Substitutions in a nanobody directed at a DUF4258 domain-containing protein

The site on this DUF4258 domain-containing protein from Actinomycetes posed a problem of mixed chemistry. A helix presented basic side chains, while nearby strands and loops set nonpolar groups among acidic ones, so a binder faced both charges and a greasy surface at once. Every structure and binding judgment here came from computation, not experimental measurement.

Target sequence: MRIRVTRSARKYRIGNGHIIAALVSADAPIIDGDARTYVGVDDRGVALEIVVVPDDRRPGGWAVIHAMPTSYRIRSVGGEHREG

Starting nanobody: QVQLQESGGGLVQAGGSLRLSCAASGRTSSLKAMGWFRQAPGKEREFVAAILLSSGSTYDADSVKGRFAISRDNAKNTVYLQMNSLKPEDTAVYYCAAQENKYFVEREDFYDYWGQGTQVTVSS

The predicted pose of the binder on its target:
Amino acid sequence: MRIRVTRSARKYRIGNGHIIAALVSADAPIIDGDARTYVGVDDRGVALEIVVVPDDRRPGGWAVIHAMPTSYRIRSVGGEHREG
Amino acid sequence: QVQLQESGGGLVQAGGSLRLSCAASGRTSSLKAMGWFRQAPGKEREFVAAILLSSGSTYDADSVKGRFAISRDNAKNTVYLQMNSLKPEDTAVYYCAAQENKYFVEREDFYDYWGQGTQVTVSS
């Protein structure tokens, strides 16, 4: 696999299998420079925000630097609980 | 593991200045960015400033732009926050944070290590 899960990606304790499941299910990423942000639902039904960047250890590979349940992203929801 | 220790907080009158310091120890060679966040009573923690450790590039929140400046001392793994023209609304606990990546420096959820915070109180 050309994806490496870094220590940074483990700070929310999401297992590698859940990360991969969410990446497989995710729609097209948001691209910001080198970074790609995926939102996908993992094998448990949990929506994850996952960020990958080019792997500085392996050309052509990707490193997961962030994996977090989207429910933790309060600031990104604009301060509202409601859809809309 | 990385440990961060803030210092330099305190009480200051409006219009005054303070300089915060944050010393990093442990496996500091893995760090690529360091920054400052603050949390006022009853509010969410918010981004203040960050610096990329290799390039020295800096990022400031709009609310502090022109008044605060982040800088670094790479020889000692220490970053500083120079705070000038302080206002009562700058009153908060200031947290030093560090990440092993250089992306999304304004988002606290990308930071791997945090200090315990230092209180800054600006009186009118």

Residues were numbered sequentially along each chain, not by an antibody scheme. Each mutant was built on the best design so far, and substitutions lay in the binder's CDR3 loop unless otherwise noted.

The modeled complex suggested that Y to V at position 103 greatly loosened binding relative to the starting design. The tyrosine had rested against target D34, A35, V53 and I65, a span probably too wide for valine. The mutant could not be placed reliably on the target, and tyrosine was kept.

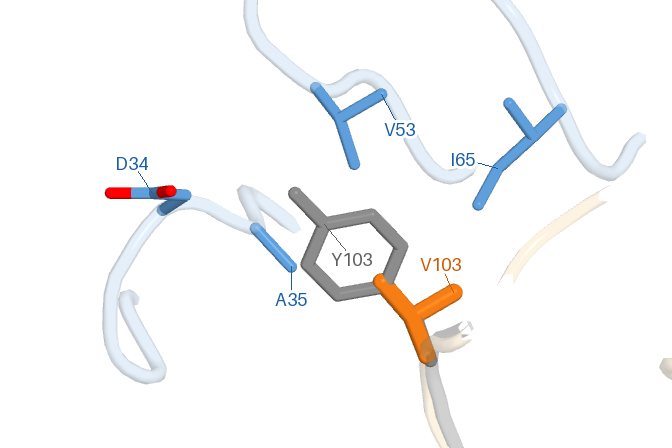
Y to V at position 103, overlaid on the earlier pose, with the old side chain gray, the new one orange, and target D34, A35, V53 and I65 blue. Each close-up shows one of several predicted models, with close polar atoms joined by dashes; the discussion ignores those that don't recur across predictions.

For F to L at position 110, predicted binding was much weaker than in the starting design. Phenylalanine had contacted target V51 and H66, whereas the mutant found no dependable pose. Leucine is also nonpolar, so the ring's size or flat shape may have mattered.

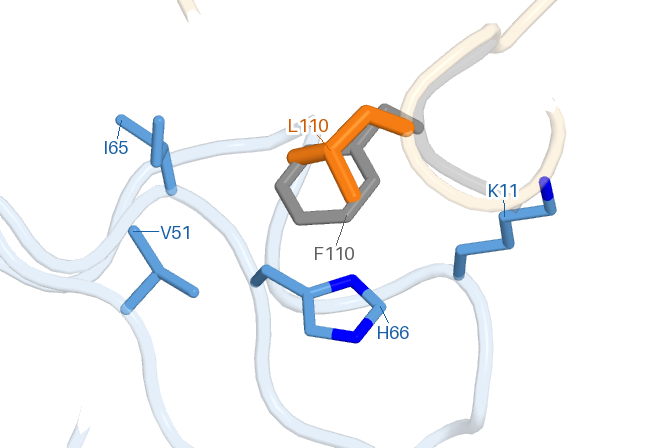
F to L at position 110, with target K11, V51, I65 and H66.

If N was changed to G at position 101, the nanobody was expected to bind far worse. Asparagine had hydrogen-bonded to target S8 and lain against I65, while the mutant's placement was uncertain. Glycine removed the side chain and may also have made the loop too flexible. The starting design remained the best so far.

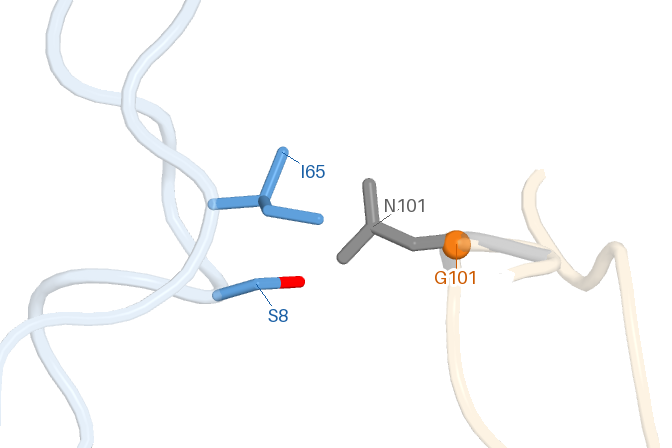
N to G at position 101, overlaid on the earlier pose, with target S8 and I65.

Modeling suggested that D to L at position 112 tightened binding. Aspartate had formed a hydrogen bond with target S8 and a salt bridge with K11. Leucine instead packed against target R7 and K11, probably exploiting the hydrocarbon stems beneath their charged tips, and binder Y111 gained a backbone hydrogen bond to target K11. The substitution was carried forward.

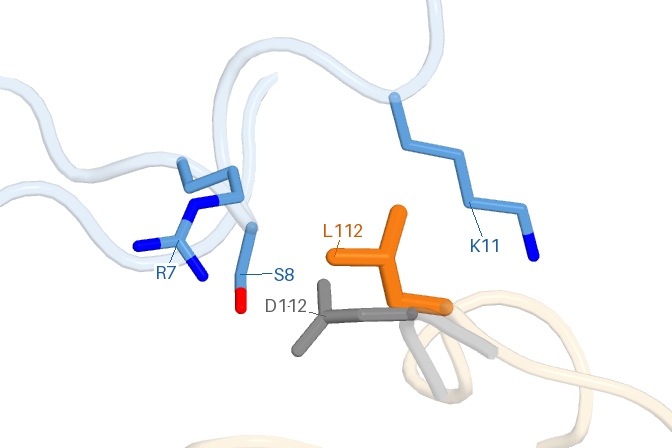
D to L at position 112, with target R7, S8 and K11.

For E to P at position 108, predicted binding improved on the best design so far. Both residues made a backbone hydrogen bond to target K11, and binder D109 lost contact with target H66, so the contacts did not explain the gain. Proline, which may have stiffened the loop in a suitable shape, was retained.

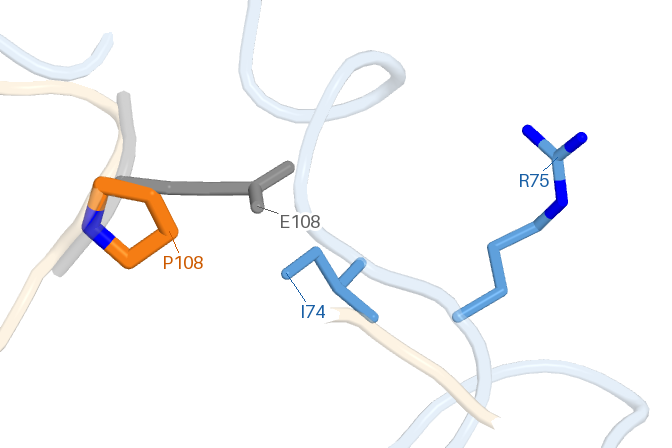
E to P at position 108, with target I74 and R75.

If E to R at position 100 was combined with L to E at position 112, far worse binding was expected. The salt bridge from position 100 to target R7 became a contact between like charges, and binder E112 hydrogen-bonded to target S8 in place of leucine's packing. The nanobody shifted, and its P108 lost the backbone bond to target K11. This mutant alone could not apportion the loss.

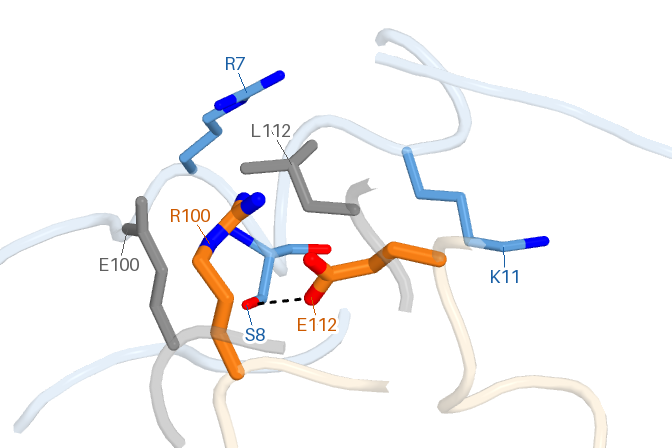
E to R at position 100 and L to E at position 112, with target R7, S8 and K11.

The modeled complex indicated that E to N at position 100 loosened binding versus the best design so far. Where glutamate had paired with target R7, the shorter, neutral asparagine only grazed R7 and S8, and the pose moved. The lost charge pair was the likely cause.

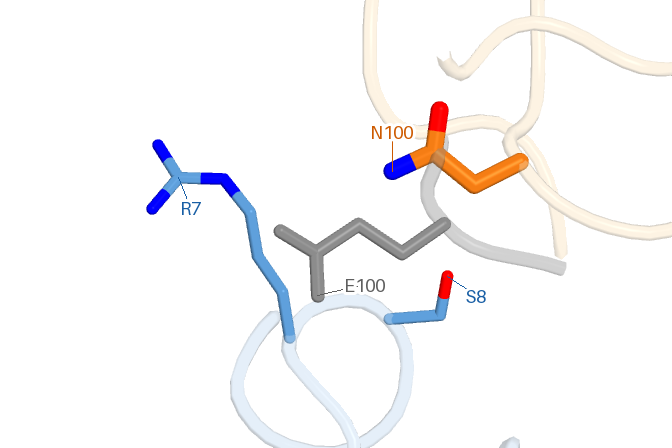
E to N at position 100, with target R7 and S8.

For N to D at position 101 with L to I at position 112, the prediction was weaker binding. Binder D101 kept the contact with target I65 and restored a hydrogen bond to S8 that asparagine no longer made. Binder I112 touched target S8 as well as R7 and K11. These added contacts did not account for the decline, and neither substitution was isolated.

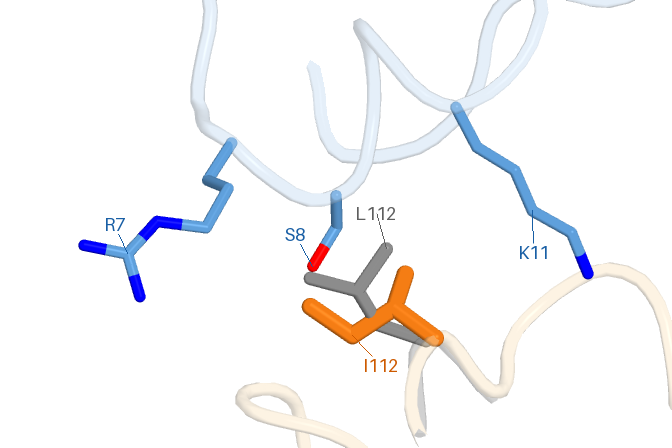
L to I at position 112, with target R7, S8 and K11.

If E to R at position 100 was made alone, the nanobody was expected to bind worse. Arginine again lay against target R7, presumably exchanging attraction for repulsion. The loss was smaller than when binder E112 accompanied it, implying that replacing leucine had carried its own cost.

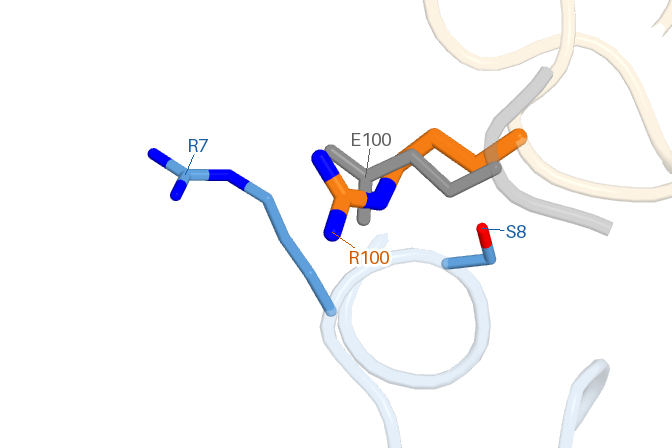
E to R at position 100, with target R7 and S8.

Modeling suggested that L to G at position 112 loosened binding greatly. Leucine had covered target R7 and K11, whereas glycine held no lasting contact. The earlier gain at this position therefore seemed to depend on leucine's packing, beyond the mere removal of aspartate.

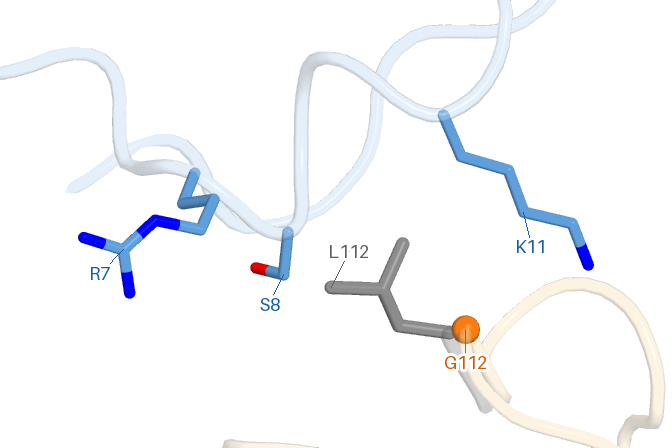
L to G at position 112, with target R7, S8 and K11.

For F to K at position 104 with F to Y at position 110, predicted binding was much weakened. Lysine traded packing on target A35 and V51 for a salt bridge with D32. Tyrosine kept target V51 and H66, lost I65 and hydrogen-bonded to E49. In the altered pose, binder D109 regained target H66, while binder P108 lost its bond to target K11. The new polar pairings apparently failed to repay the lost nonpolar contact, though neither substitution could be blamed separately.

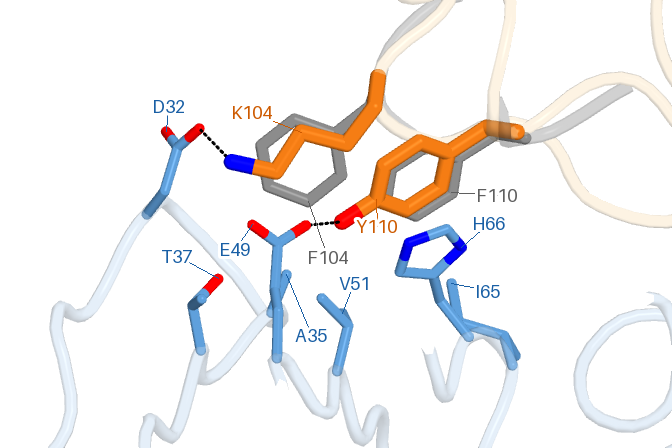
F to K at position 104 and F to Y at position 110, with target D32, A35, E49, V51, I65 and H66.

If L to E at position 52, in CDR2, accompanied D to S at position 109, better binding was expected. Neither residue at position 52 engaged the target consistently. Binder D109 had touched target M68 and made a backbone hydrogen bond to K11. In a shifted pose, serine lay against target Y12 and E80, hydrogen-bonding to E80 through both backbone and side chain. A small neutral donor plausibly suited this acidic neighbor, but the substitutions were not tested apart, and both were carried forward.

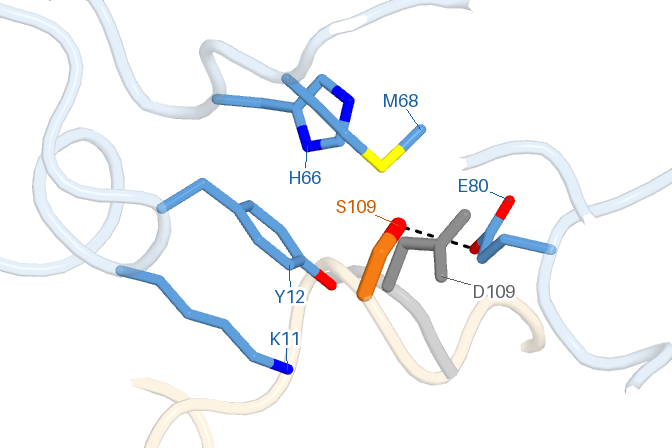
D to S at position 109, with target K11, Y12, H66, M68 and E80.

The modeled complex suggested that F to G at position 104 greatly loosened binding versus the best design so far. The ring had spanned target D32, A35 and V51, and glycine maintained none of this contact, probably leaving that strand surface uncovered.

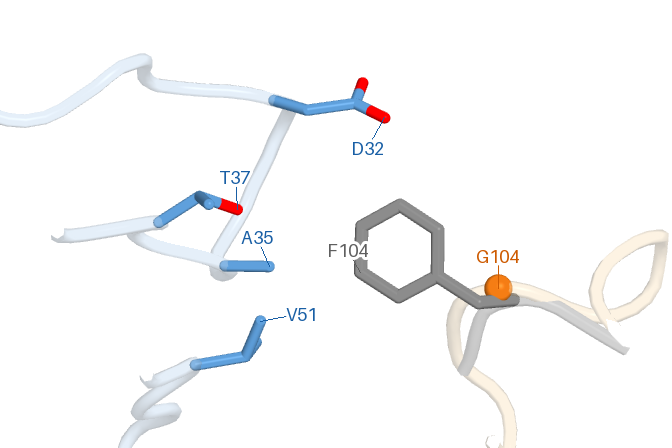
F to G at position 104, with target D32, A35, T37 and V51.

For S to E at position 109, computed binding was weaker. Glutamate gave up serine's contacts with target Y12 and E80. It instead touched target M68 and I74, hydrogen-bonded to the I74 backbone, and bonded through its own backbone to target K11. Like aspartate, it may have been a poor partner for the acidic target E80.

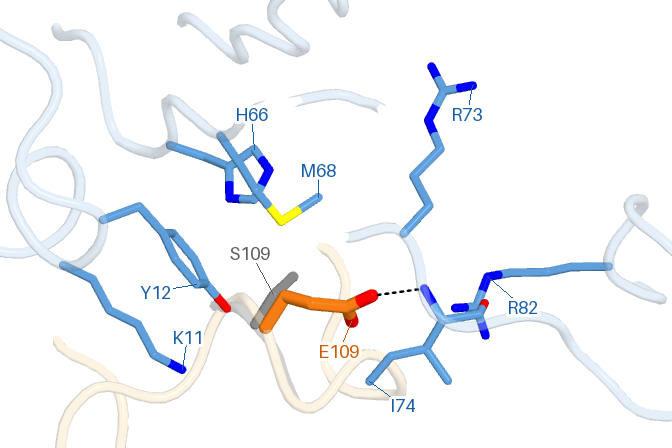
S to E at position 109, with target K11, Y12, M68 and I74.

If K was changed to R at position 32, in CDR1, the nanobody was expected to bind about equally well. Lysine's salt bridge with target D56 disappeared, and arginine found no stable partner. New packing of binder E100 on target R7 and binder W114 on target G84 may have compensated, or the bridge may have contributed little. Lysine was kept.

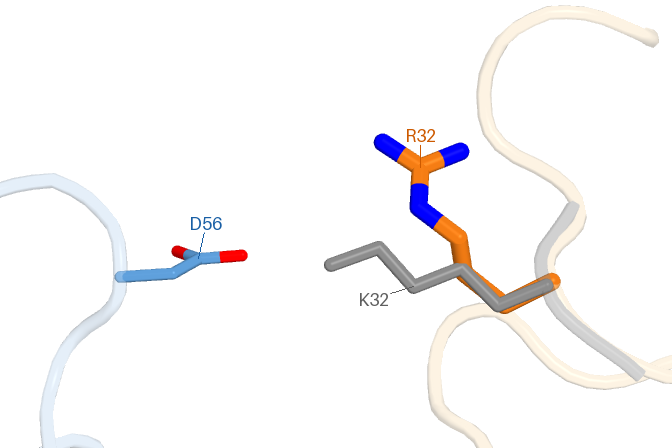
K to R at position 32, with target D56.

Modeling indicated that N to I at position 101 with L to Y at position 112 loosened binding greatly. Isoleucine still met target I65, and tyrosine still met target R7 and K11. Binder Y113 gained a hydrogen bond to target R7, while binder F110 lost contact with target I65. The bulkier pair may have disturbed neighboring packing, but the contacts did not clearly explain so large a loss.

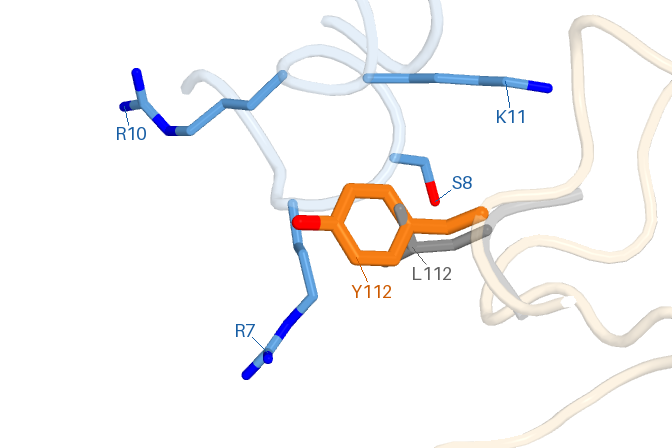
L to Y at position 112, with target R7, S8, R10 and K11.

For E to T at position 100, predicted binding was weaker than in the best design so far. Threonine gave up the salt bridge with target R7 and only brushed S8. Together with the asparagine and arginine mutants, this pointed to a preference for negative charge here.

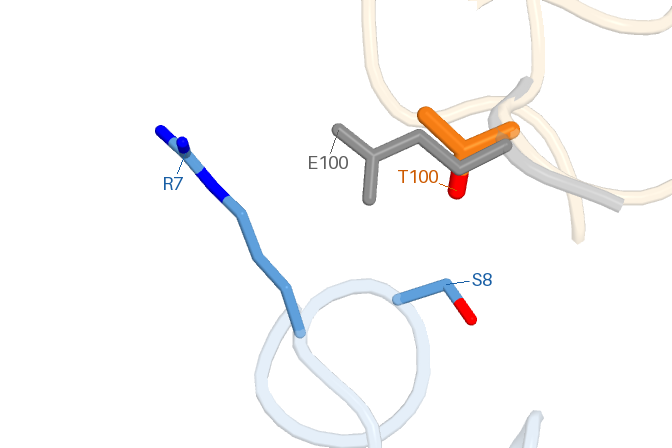
E to T at position 100, with target R7 and S8.

The best design overall carried L to E at position 52, E to P at position 108, D to S at position 109 and D to L at position 112. Its interface was modeled with confidence, and it was predicted to bind far better than the starting nanobody.

Final sequence: QVQLQESGGGLVQAGGSLRLSCAASGRTSSLKAMGWFRQAPGKEREFVAAIELSSGSTYDADSVKGRFAISRDNAKNTVYLQMNSLKPEDTAVYYCAAQENKYFVERPSFYLYWGQGTQVTVSS

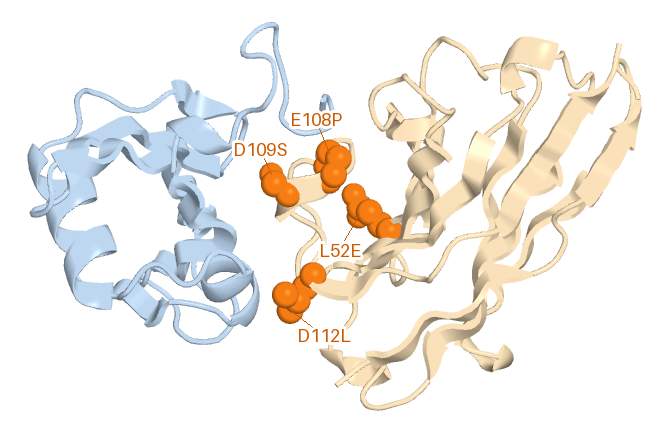
The final complex, with the target pale blue, the binder pale orange and side chains that differ from the start as orange spheres.

Overall, the predictions favored an interface carried by CDR3. Aromatic binder residues Y103, F104 and F110 covered the target strands around A35, V51, V53, I65 and H66, with binder N101 alongside. At the target helix, the preferred arrangement was an acid at binder position 100 to pair with target R7, and leucine at position 112 to lie against target R7 and K11. Proline was favored at position 108, as was a small, neutral hydrogen-bond donor at position 109 facing target E80. Binder R107 formed salt bridges with target E49 and E80 but was never varied. The predictions argued against shrinking the aromatics, placing glycine at position 101 or 112, putting a neutral or basic residue at position 100, or putting an acid at position 109 or 112. They also cautioned against giving up nonpolar packing merely to add a hydrogen bond or salt bridge.